# Tuning an antibody against a plant RNase H-like domain

The target was a reverse transcriptase RNase H-like domain-containing protein from lamiids, possibly just one domain of it.

Target sequence: MKPPVLVAPVPGRPLILYVAAQERSIGILFAQKNDEGKENALYYLSRTMMPNELKYSPIEKLCLALIFSIQKLKHYFQSHSIHLVSKANPLKYVMEKPVL

Starting antibody Fv: VH: QVQLKESGPGLVAPSQSLSITCTVSGFSLTDNNIHWVRQPPGKGLEWLGMMIMGRVENYNSALKSRLSISKDNSKSQVFLKMNSLQTDDTAMYYCASSSFDDDKGMEYWGQGTSVTVSS VL: DIVMTQSPSSLAMSVGQKVTMNCKSSQSLFLPLLGNNRLAWYQQKPGQSPKLLIYFASTRASGVPDRFIGSGSGTDFTLTISSVEAEDLADYFCQQYVNVLNTFGGGTKVEIK

A model of the two together, with the target as the first chain:
Amino acid sequence: MKPPVLVAPVPGRPLILYVAAQERSIGILFAQKNDEGKENALYYLSRTMMPNELKYSPIEKLCLALIFSIQKLKHYFQSHSIHLVSKANPLKYVMEKPVL
Amino acid sequence: QVQLKESGPGLVAPSQSLSITCTVSGFSLTDNNIHWVRQPPGKGLEWLGMMIMGRVENYNSALKSRLSISKDNSKSQVFLKMNSLQTDDTAMYYCASSSFDDDKGMEYWGQGTSVTVSS
Amino acid sequence: DIVMTQSPSSLAMSVGQKVTMNCKSSQSLFLPLLGNNRLAWYQQKPGQSPKLLIYFASTRASGVPDRFIGSGSGTDFTLTISSVEAEDLADYFCQQYVNVLNTFGGGTKVEIK
């Protein structure tokens, strides 16, 4: 069964990745600027956290969201530049924690 | 408790613009999703658009040239603007939220505001 | 855009009877990344705002009675009221929320005779 047809990203333009976390959920949004300079949403995912994830600190929850996006949407990371937007910088934390 | 309340002009003349305000409480507009939906009298529901994660707007493709959605985080308000109104834009207008913390569709709805487009 | 088609447009049932209504989408609503169907059902009683009944095609929202049963997958979905009650007089709408665009079906009006 075919998945739904979504707006395809324009090759060669950066994608914008928004990550967010709340008390018990994480969310990600991929967007891209169109020819008019406005952001078009490409893909949105969210999920509730597993019980062991609920105890993570706020920055760890943002790292979880970033890792979730890489695991689920690897092809975007392989095909485009990604500009990350987040309340805190989870990249710094992930680079310091090799077990992830 | 999440609450949403719409307020709008009630009566609008054809060719004018519509502005409706959705005031929310019980959650932050930052990182949450707000939808706009309308219902003409005696008819079904029509999705107009949304603001995703408080950041990116998407619109019904048939209406997007006439629509804009914006927000004011400090007032906890989301705004719908629709240009070039005609009588068939007469409807009940709702705002609704889809929960950020799970994927349940539109879990919370305002009570709606009636808009009549008439000379 | 994904087109949502509901049938029948209206029906009337006596209290205690089984009500079945259908929703068909022009594309699959199955999201492979999360493994569920992004189909919701809403109830709208006269003079009220819509109320979420079912999400993920078959999961009842909080406080929704057991008589409301969502089923189906892919492109074909069903809402069943196993034994209709007088308070179930309403319009019922399906809605796809696969991703960043949303579409409602045209609705099914349920009357109690």
């Amino acid at each position: 069964m075919k998945p739904p047809v979504l707006v395809a990203p324009v090759p060669g333009r950066p994608l914008i990745l928004y990550v967010a976390a709340q008390e018990r959920s994480i969310g990600i949004l991929f967007a891209q600027k169109n020819d008019e300079g406005k952001e078009n949403a490409l893909y949105y995912l969210s999920r509730t956290m597993m019980p062991n994830e609920l105890k993570y600190s706020p920055i760890e929850k943002l790292c979880l969201a970033l890792i979730f996006s890489i695991q689920k949407l690897k092809h975007y990371f392989q095909s485009h530049s990604i500009h990350l937007v987040s309340k805190a910088n989870p990249l710094k934390y992930v680079m310091e924690k090799p077990v992830l | 408790q999440v609450q949403l309340k719409e307020s709008g002009p009630g009566l609008v003349a054809p060719s004018q613009s519509l502005s409706i305000t959705c005031t929310v409480s019980g959650f932050s507009l930052t990182d949450n999703n707000i939808h706009w939906v309308r219902q003409p009298p005696g008819k079904g529901l029509e999705w107009l658009g949304m603001m995703i994660m408080g950041r990116v707007e998407n619109y019904n493709s048939a209406l997007k040239s006439r629509l804009s959605i914006s927000k004011d985080n400090s007032k906890s308000q989301v705004f719908l603007k629709m240009n070039s109104l005609q009588t068939d834009d007469t409807a009940m207008y709702y705002c609704a939220s889809s929960s950020f913390d799970d994927d349940k569709g539109m879990e919370y709805w305002g009570q709606g505001t009636s808009v009549t487009v008439s000379s | 855009d994904i087109v949502m088609t509901q049938s029948p447009s209206s029906l009337a049932m006596s209290v205690g009877q089984k009500v079945t209504m259908n929703c068909k989408s022009s594309q699959s609503l199955f999201l492979p990344l999360l493994g569920n169907n992004r189909l919701a059902w809403y109830q709208q009683k006269p003079g009220q705002s819509p109320k979420l009944l079912i999400y993920f095609a078959s999961t009842r929202a909080s406080g929704v009675p057991d008589r409301f049963i969502g089923s189906g997958s892919g492109t074909d979905f069903t809402l069943t009221i196993s034994s209709v009650e007088a308070e179930d007089l309403a319009d019922y709408f399906c809605q796809q929320y696969v991703n960043v665009l949303n579409t409602f079906g045209g609705g099914t009006k349920v009357e109690i005779k």

The site consisted mostly of β-strands, with hydrophobic and aromatic target residues such as A20, L29, Y43 and Y44 alongside polar S25, E39 and S46. The antibody approached mainly through its CDR-H2, CDR-H3 and CDR-L3 loops. Numbering here runs sequentially along each chain.

All structures and changes in binding were computed, not measured. A script made each mutant from the best design so far, the incumbent.

## 1. Light-chain V98G

Light-chain V98, in CDR-L3, rested against target P4. Replacing it with glycine was predicted to be highly unfavorable for binding. No reliable pose emerged, perhaps because glycine removed packing and loosened the loop. The starting design stayed.

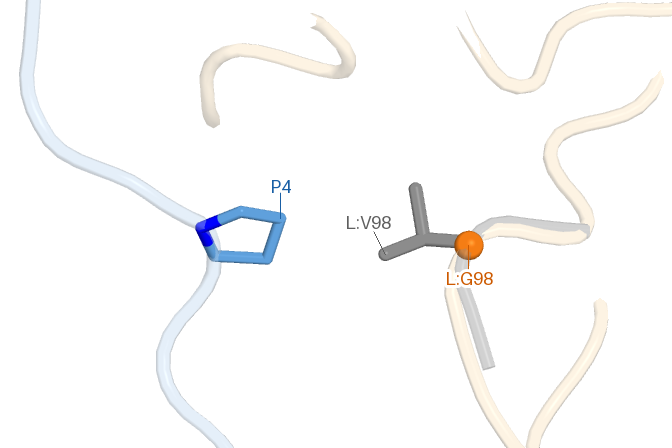
Light-chain V98G laid onto the earlier pose near target P4, with the old side chain gray, the new residue orange and the target blue. Dashes in these pictures mark polar contacts in a single prediction; the discussion ignores those that don't recur across predictions.

## 2. Heavy-chain S99R and D103N, light-chain N36D and Y97F

Of these residues, only heavy-chain D103 in CDR-H3 had a steady contact, a hydrogen bond to target S46. With all four mutations, predicted affinity increased, and this mutant became the incumbent.

Heavy-chain R99 made a backbone hydrogen bond to target Y44, while heavy-chain N103 lay against that tyrosine and made a backbone bond to target S46. CDR-H2 traded some packing and gained a backbone bond to target E39. Better backbone pairing may have helped, but no single mutation could be credited.

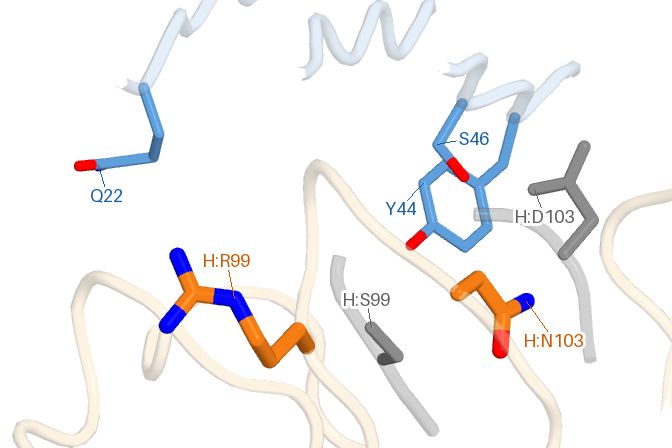
Heavy-chain D103N and S99R with target Q22, Y44 and S46.

## 3. Heavy-chain D102S

Heavy-chain D102, in CDR-H3, leaned on target S25. Serine made modelled binding about the same and was not kept. It only grazed target S25 and S46, suggesting that the aspartate contributed little.

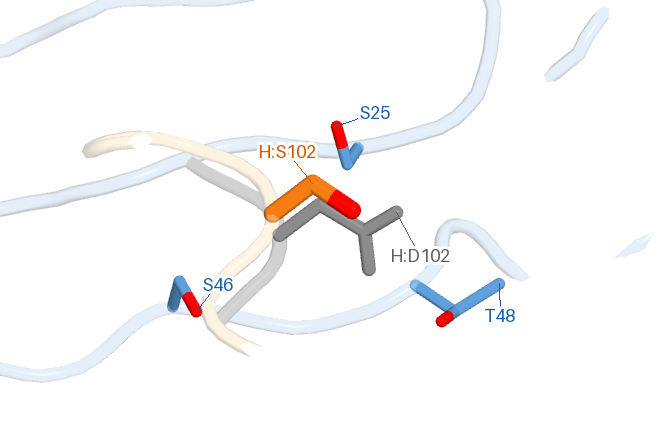
Heavy-chain D102S with target S25, S46 and T48.

## 4. Heavy-chain F100Y and D101Y, light-chain S28N and N99D

In CDR-H3, heavy-chain F100 covered target A20, G27, I28, L29 and Y44, while heavy-chain D101 met target Q22, S25 and I26. Light-chain N99 touched target Y43 and hydrogen-bonded to the Y44 backbone; light-chain S28 had no steady partner.

Compared with the incumbent, this set was predicted to reduce affinity sharply, and it was dropped. Without a dependable pose, the cause remained unclear.

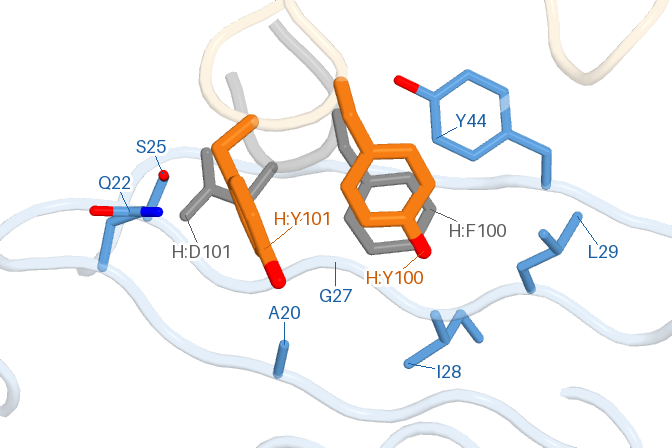
Heavy-chain F100Y and D101Y with target A20, Q22, S25, L29 and Y44.

## 5. Light-chain V98L

Light-chain V98 still sat against target P4. Carrying leucine there, the antibody improved in predicted binding and became the incumbent.

The leucine merely brushed target Y44 and L45, so contacts did not explain the gain. Given the glycine result, bulk here may have supported the shape of CDR-L3.

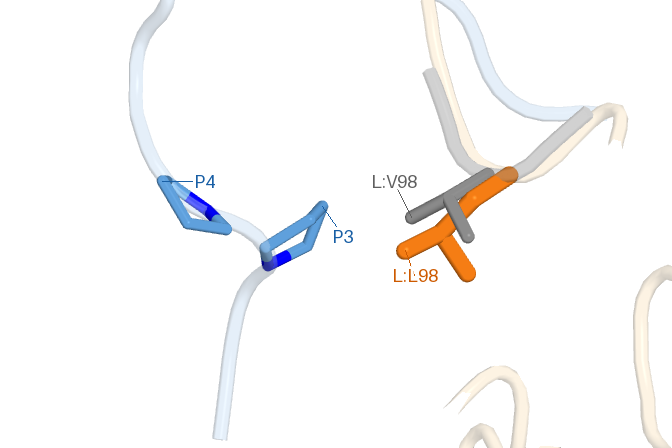
Light-chain V98L with target P3 and P4.

## 6. Heavy-chain F100Y

This mutation added a hydroxyl to the ring covering target A20, G27, I28, L29 and Y44. With it, the modelled antibody held the target far less firmly, and the incumbent stood.

Tyrosine hydrogen-bonded to the backbone of target Y18 and L29 but lost I28, and heavy-chain D101 lost target I26. Fitting a polar group into this hydrophobic patch probably cost more than the new bonds repaid.

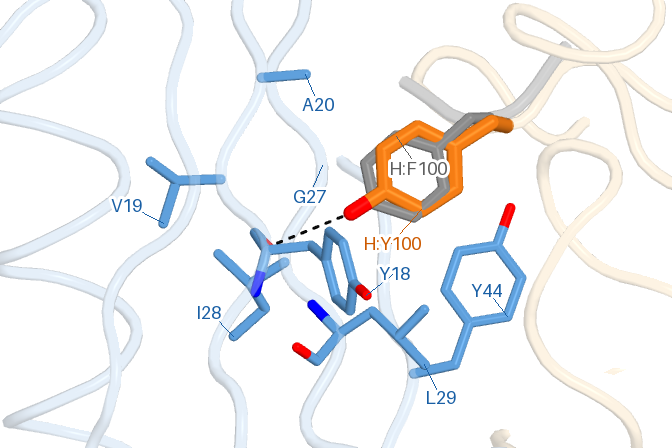
Heavy-chain F100Y with target Y18, A20, I28, L29 and Y44.

## 7. Heavy-chain D101T

Heavy-chain D101 touched target Q22 and I26 and made a backbone hydrogen bond to S25. Threonine was computed to be favorable for binding and was carried forward.

It kept those contacts, added packing against target A20, A21 and S25, and formed another hydrogen bond to S25. Its small, uncharged side chain, offering both a methyl and a hydroxyl, plausibly suited this partly polar spot.

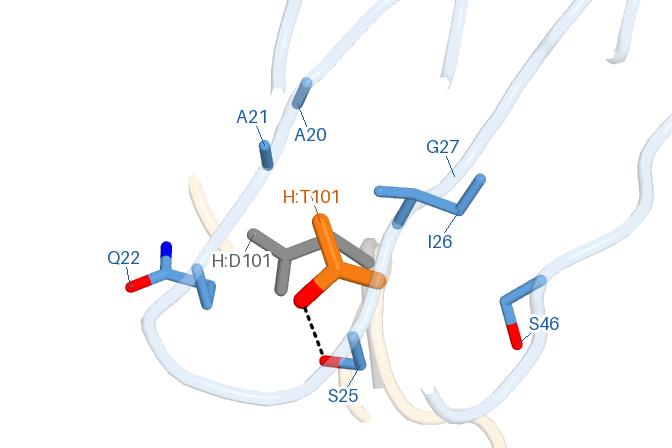
Heavy-chain D101T with target A20, A21, Q22, S25 and I26.

## 8. Heavy-chain F100Y beside T101

Heavy-chain F100 covered the same five target residues, now with threonine next door. On switching to tyrosine, predicted affinity decreased, so phenylalanine stayed.

The ring lost target G27 and I28, heavy-chain T101 lost some packing, and the salt bridge from heavy-chain D31 to target K87 disappeared. Despite added CDR-H2 contacts, the hydroxyl again seemed to disturb the fit.

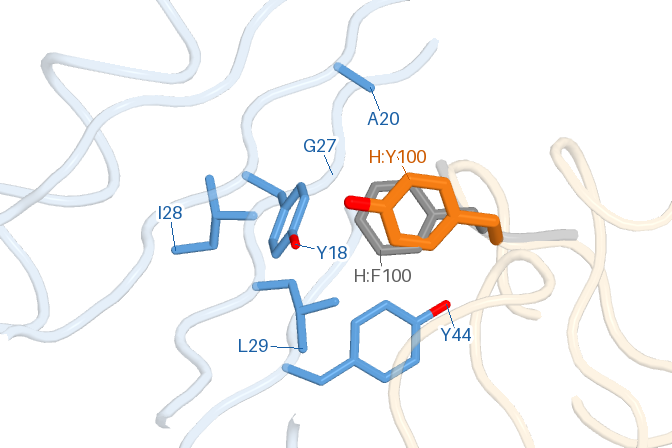
Heavy-chain F100Y with target A20, G27, I28, L29 and Y44.

## 9. Light-chain N99L

Light-chain N99, in CDR-L3, lay against target Y43 and hydrogen-bonded to the Y44 backbone. Leucine made predicted binding weaker and was discarded.

It touched target P4 and Y43, but its side chain could not hydrogen-bond. The lost bond was probably worth more than the added packing.

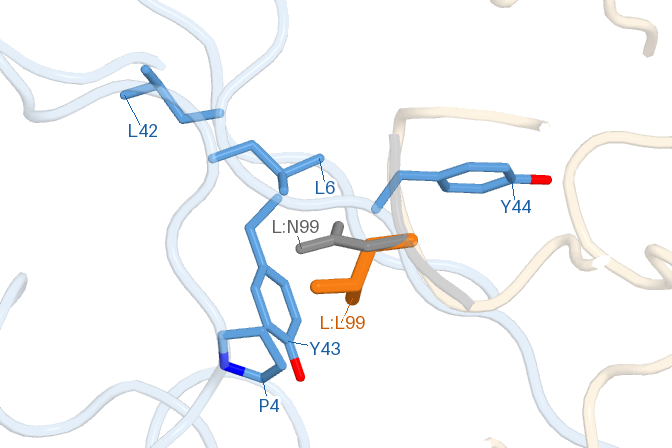
Light-chain N99L with target P4, Y43 and Y44.

## 10. Light-chain L101F

Light-chain L101, also in CDR-L3, contacted target L6. Relative to the incumbent, phenylalanine was predicted to preserve affinity, and it was not adopted. The ring met target V7 while light-chain N99 picked up target L6, apparently an even exchange.

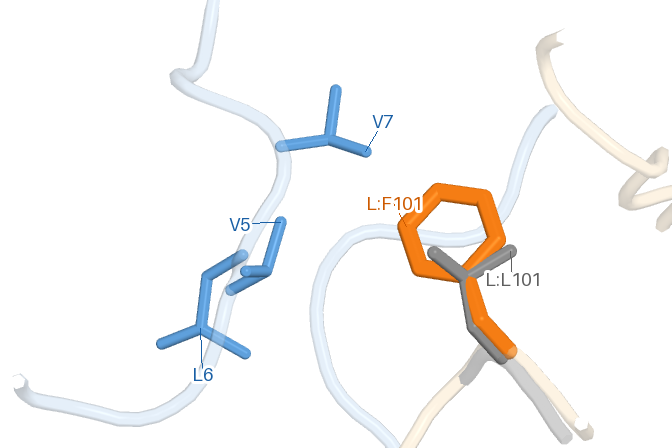
Light-chain L101F with target V5, L6 and V7.

## 11. Heavy-chain I52L, R55L and D102W, light-chain L101S

In CDR-H2, heavy-chain I52 touched target L29, and heavy-chain R55 hydrogen-bonded to target Y18 and formed a salt bridge with E39. Heavy-chain D102 met target S25, and light-chain L101 met target L6. Carrying all four mutations, the antibody was essentially unchanged in predicted binding, so the incumbent remained.

Heavy-chain L52 added target Y44, and heavy-chain W102 spread over target R24, S25 and T48. Heavy-chain L55 kept only packing with target Y18, while light-chain S101 lost steady contact. Gains may have offset losses, or these positions mattered little.

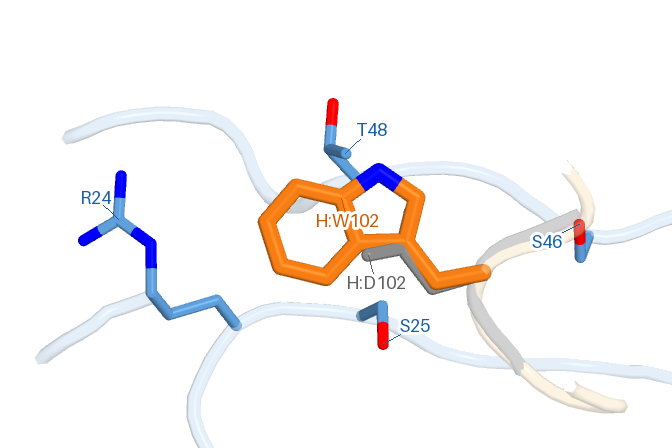
Heavy-chain D102W with target R24, S25, S46 and T48.

## 12. Heavy-chain E57Q, F100V and N103L, light-chain N99I

Heavy-chain E57 formed a salt bridge with target K38 and backbone bonds with E39 and A41. Heavy-chain F100 filled the hydrophobic patch, while heavy-chain N103 and light-chain N99 hydrogen-bonded to target S46 and Y44, respectively.

The combination was predicted to be very unfavorable for binding and was set aside. It gave no trustworthy pose, though losing the ring and two polar side chains was a plausible cause.

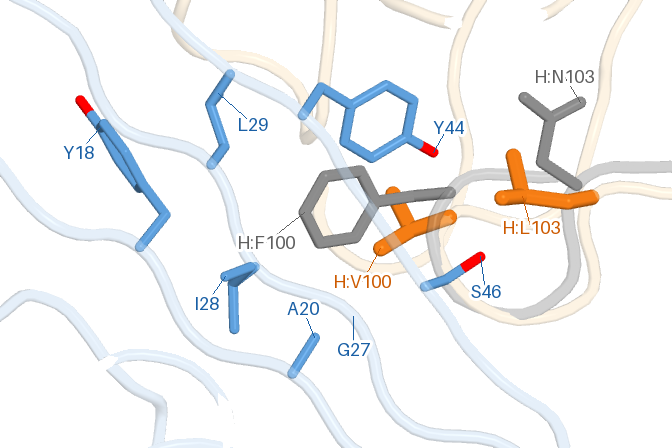
Heavy-chain F100V and N103L with target A20, L29, Y44 and S46.

## 13. Heavy-chain R55G, E57S and T101Q, light-chain L101Y

Heavy-chain R55 and E57 paired with target E39 and K38, heavy-chain T101 nestled by target A21 and S25, and light-chain L101 touched target L6. With these mutations, expected affinity fell steeply, and the incumbent held.

Both salt bridges vanished, as did the backbone bonds of heavy-chain position 57. Heavy-chain Q101 lost target A21 and one bond to S25, and light-chain Y101 moved to target V7. A loosened CDR-H2 and a poorer CDR-H3 fit may both have contributed.

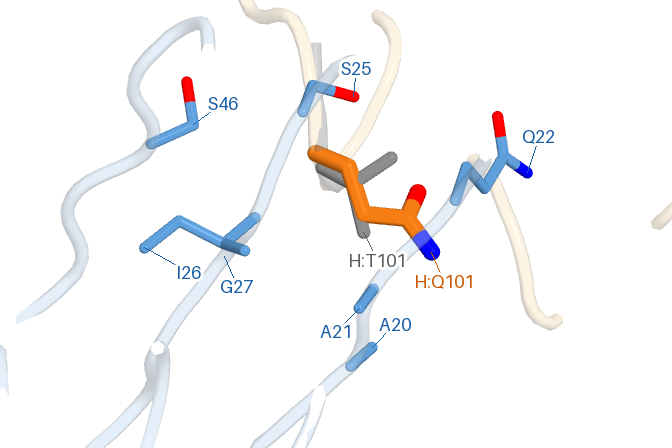
Heavy-chain T101Q with target A20, A21, Q22, S25 and I26.

## 14. Heavy-chain R55M and F100V, light-chain R38N and N99R

Heavy-chain R55 engaged target Y18 and E39, and heavy-chain F100 occupied the hydrophobic patch. Light-chain R38, in CDR-L1, and N99 bonded to the backbone of target S46 and Y44, respectively.

These mutations made computed binding much weaker and were not kept. No convincing pose was found, possibly because several anchors went at once.

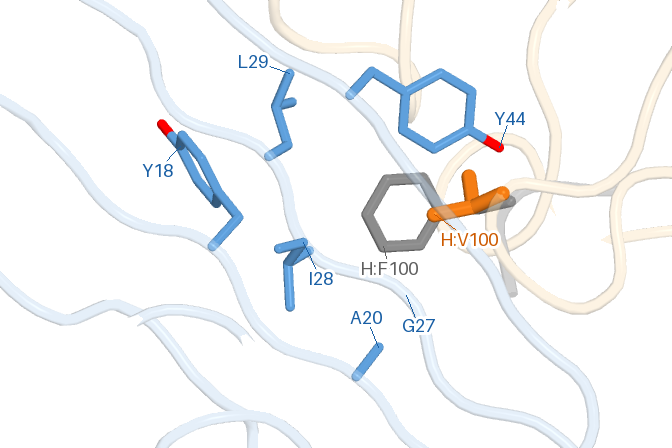
Heavy-chain F100V laid onto the earlier pose, with target A20, G27, I28, L29 and Y44.

## 15. Light-chain L101W

Light-chain L101 rested on target L6. Against the incumbent, tryptophan was predicted to maintain affinity, and leucine stayed. The larger ring reached target V5 and V7 instead, again suggesting a tolerant position.

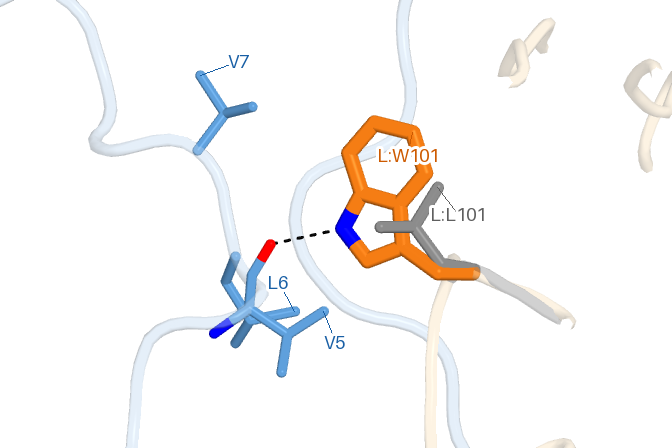
Light-chain L101W with target V5, L6 and V7.

## 16. Heavy-chain V56A, N58L and T101K, light-chain N99D

Heavy-chain V56 sat among target Y18, L29, A31 and E39 through A41, and heavy-chain N58 touched target A41. Heavy-chain T101 and light-chain N99 hydrogen-bonded to target S25 and Y44, respectively.

With these mutations, the modelled antibody gripped the target far less firmly, and the mutant was rejected. Its pose was uncertain; shrinking the valine and placing charges at close contacts could each have hurt.

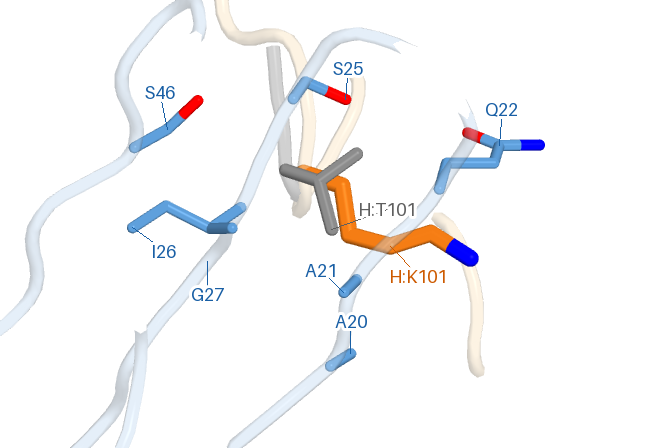
Heavy-chain T101K with target A20, A21, Q22, S25 and I26.

## The final design

The best design was mutant 7, predicted to bind far better than the start. It carried heavy-chain S99R, D101T and D103N with light-chain N36D, Y97F and V98L.

Final sequence: VH: QVQLKESGPGLVAPSQSLSITCTVSGFSLTDNNIHWVRQPPGKGLEWLGMMIMGRVENYNSALKSRLSISKDNSKSQVFLKMNSLQTDDTAMYYCASSRFTDNKGMEYWGQGTSVTVSS VL: DIVMTQSPSSLAMSVGQKVTMNCKSSQSLFLPLLGDNRLAWYQQKPGQSPKLLIYFASTRASGVPDRFIGSGSGTDFTLTISSVEAEDLADYFCQQFLNVLNTFGGGTKVEIK

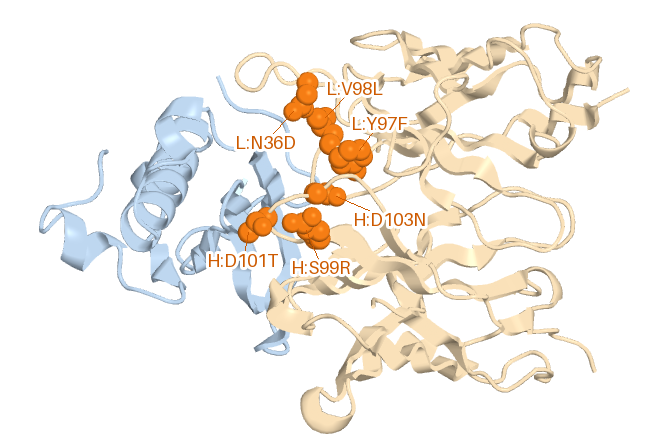
The final complex, with the target pale blue, the antibody pale orange and the mutated side chains as orange spheres.

## What this target wants

The predictions favored hydrophobic packing on the target's strands, framed by backbone hydrogen bonds to target S25, E39, A41, Y44 and S46. The clearest preferences were phenylalanine at heavy-chain 100, small polar threonine at heavy-chain 101, hydrogen-bonding asparagine at light-chain 99 and the bulk of leucine at light-chain 98. Heavy-chain V56, E57, R99 and N103 also carried the modelled interface, though they were changed only in groups.

Heavy-chain 102 and light-chain 101 tolerated variety without predicted gain. The predictions argued against a hydroxyl on the heavy-chain 100 ring, glycine at light-chain 98, and trading the hydrogen bond at light-chain 99 for hydrophobic contact.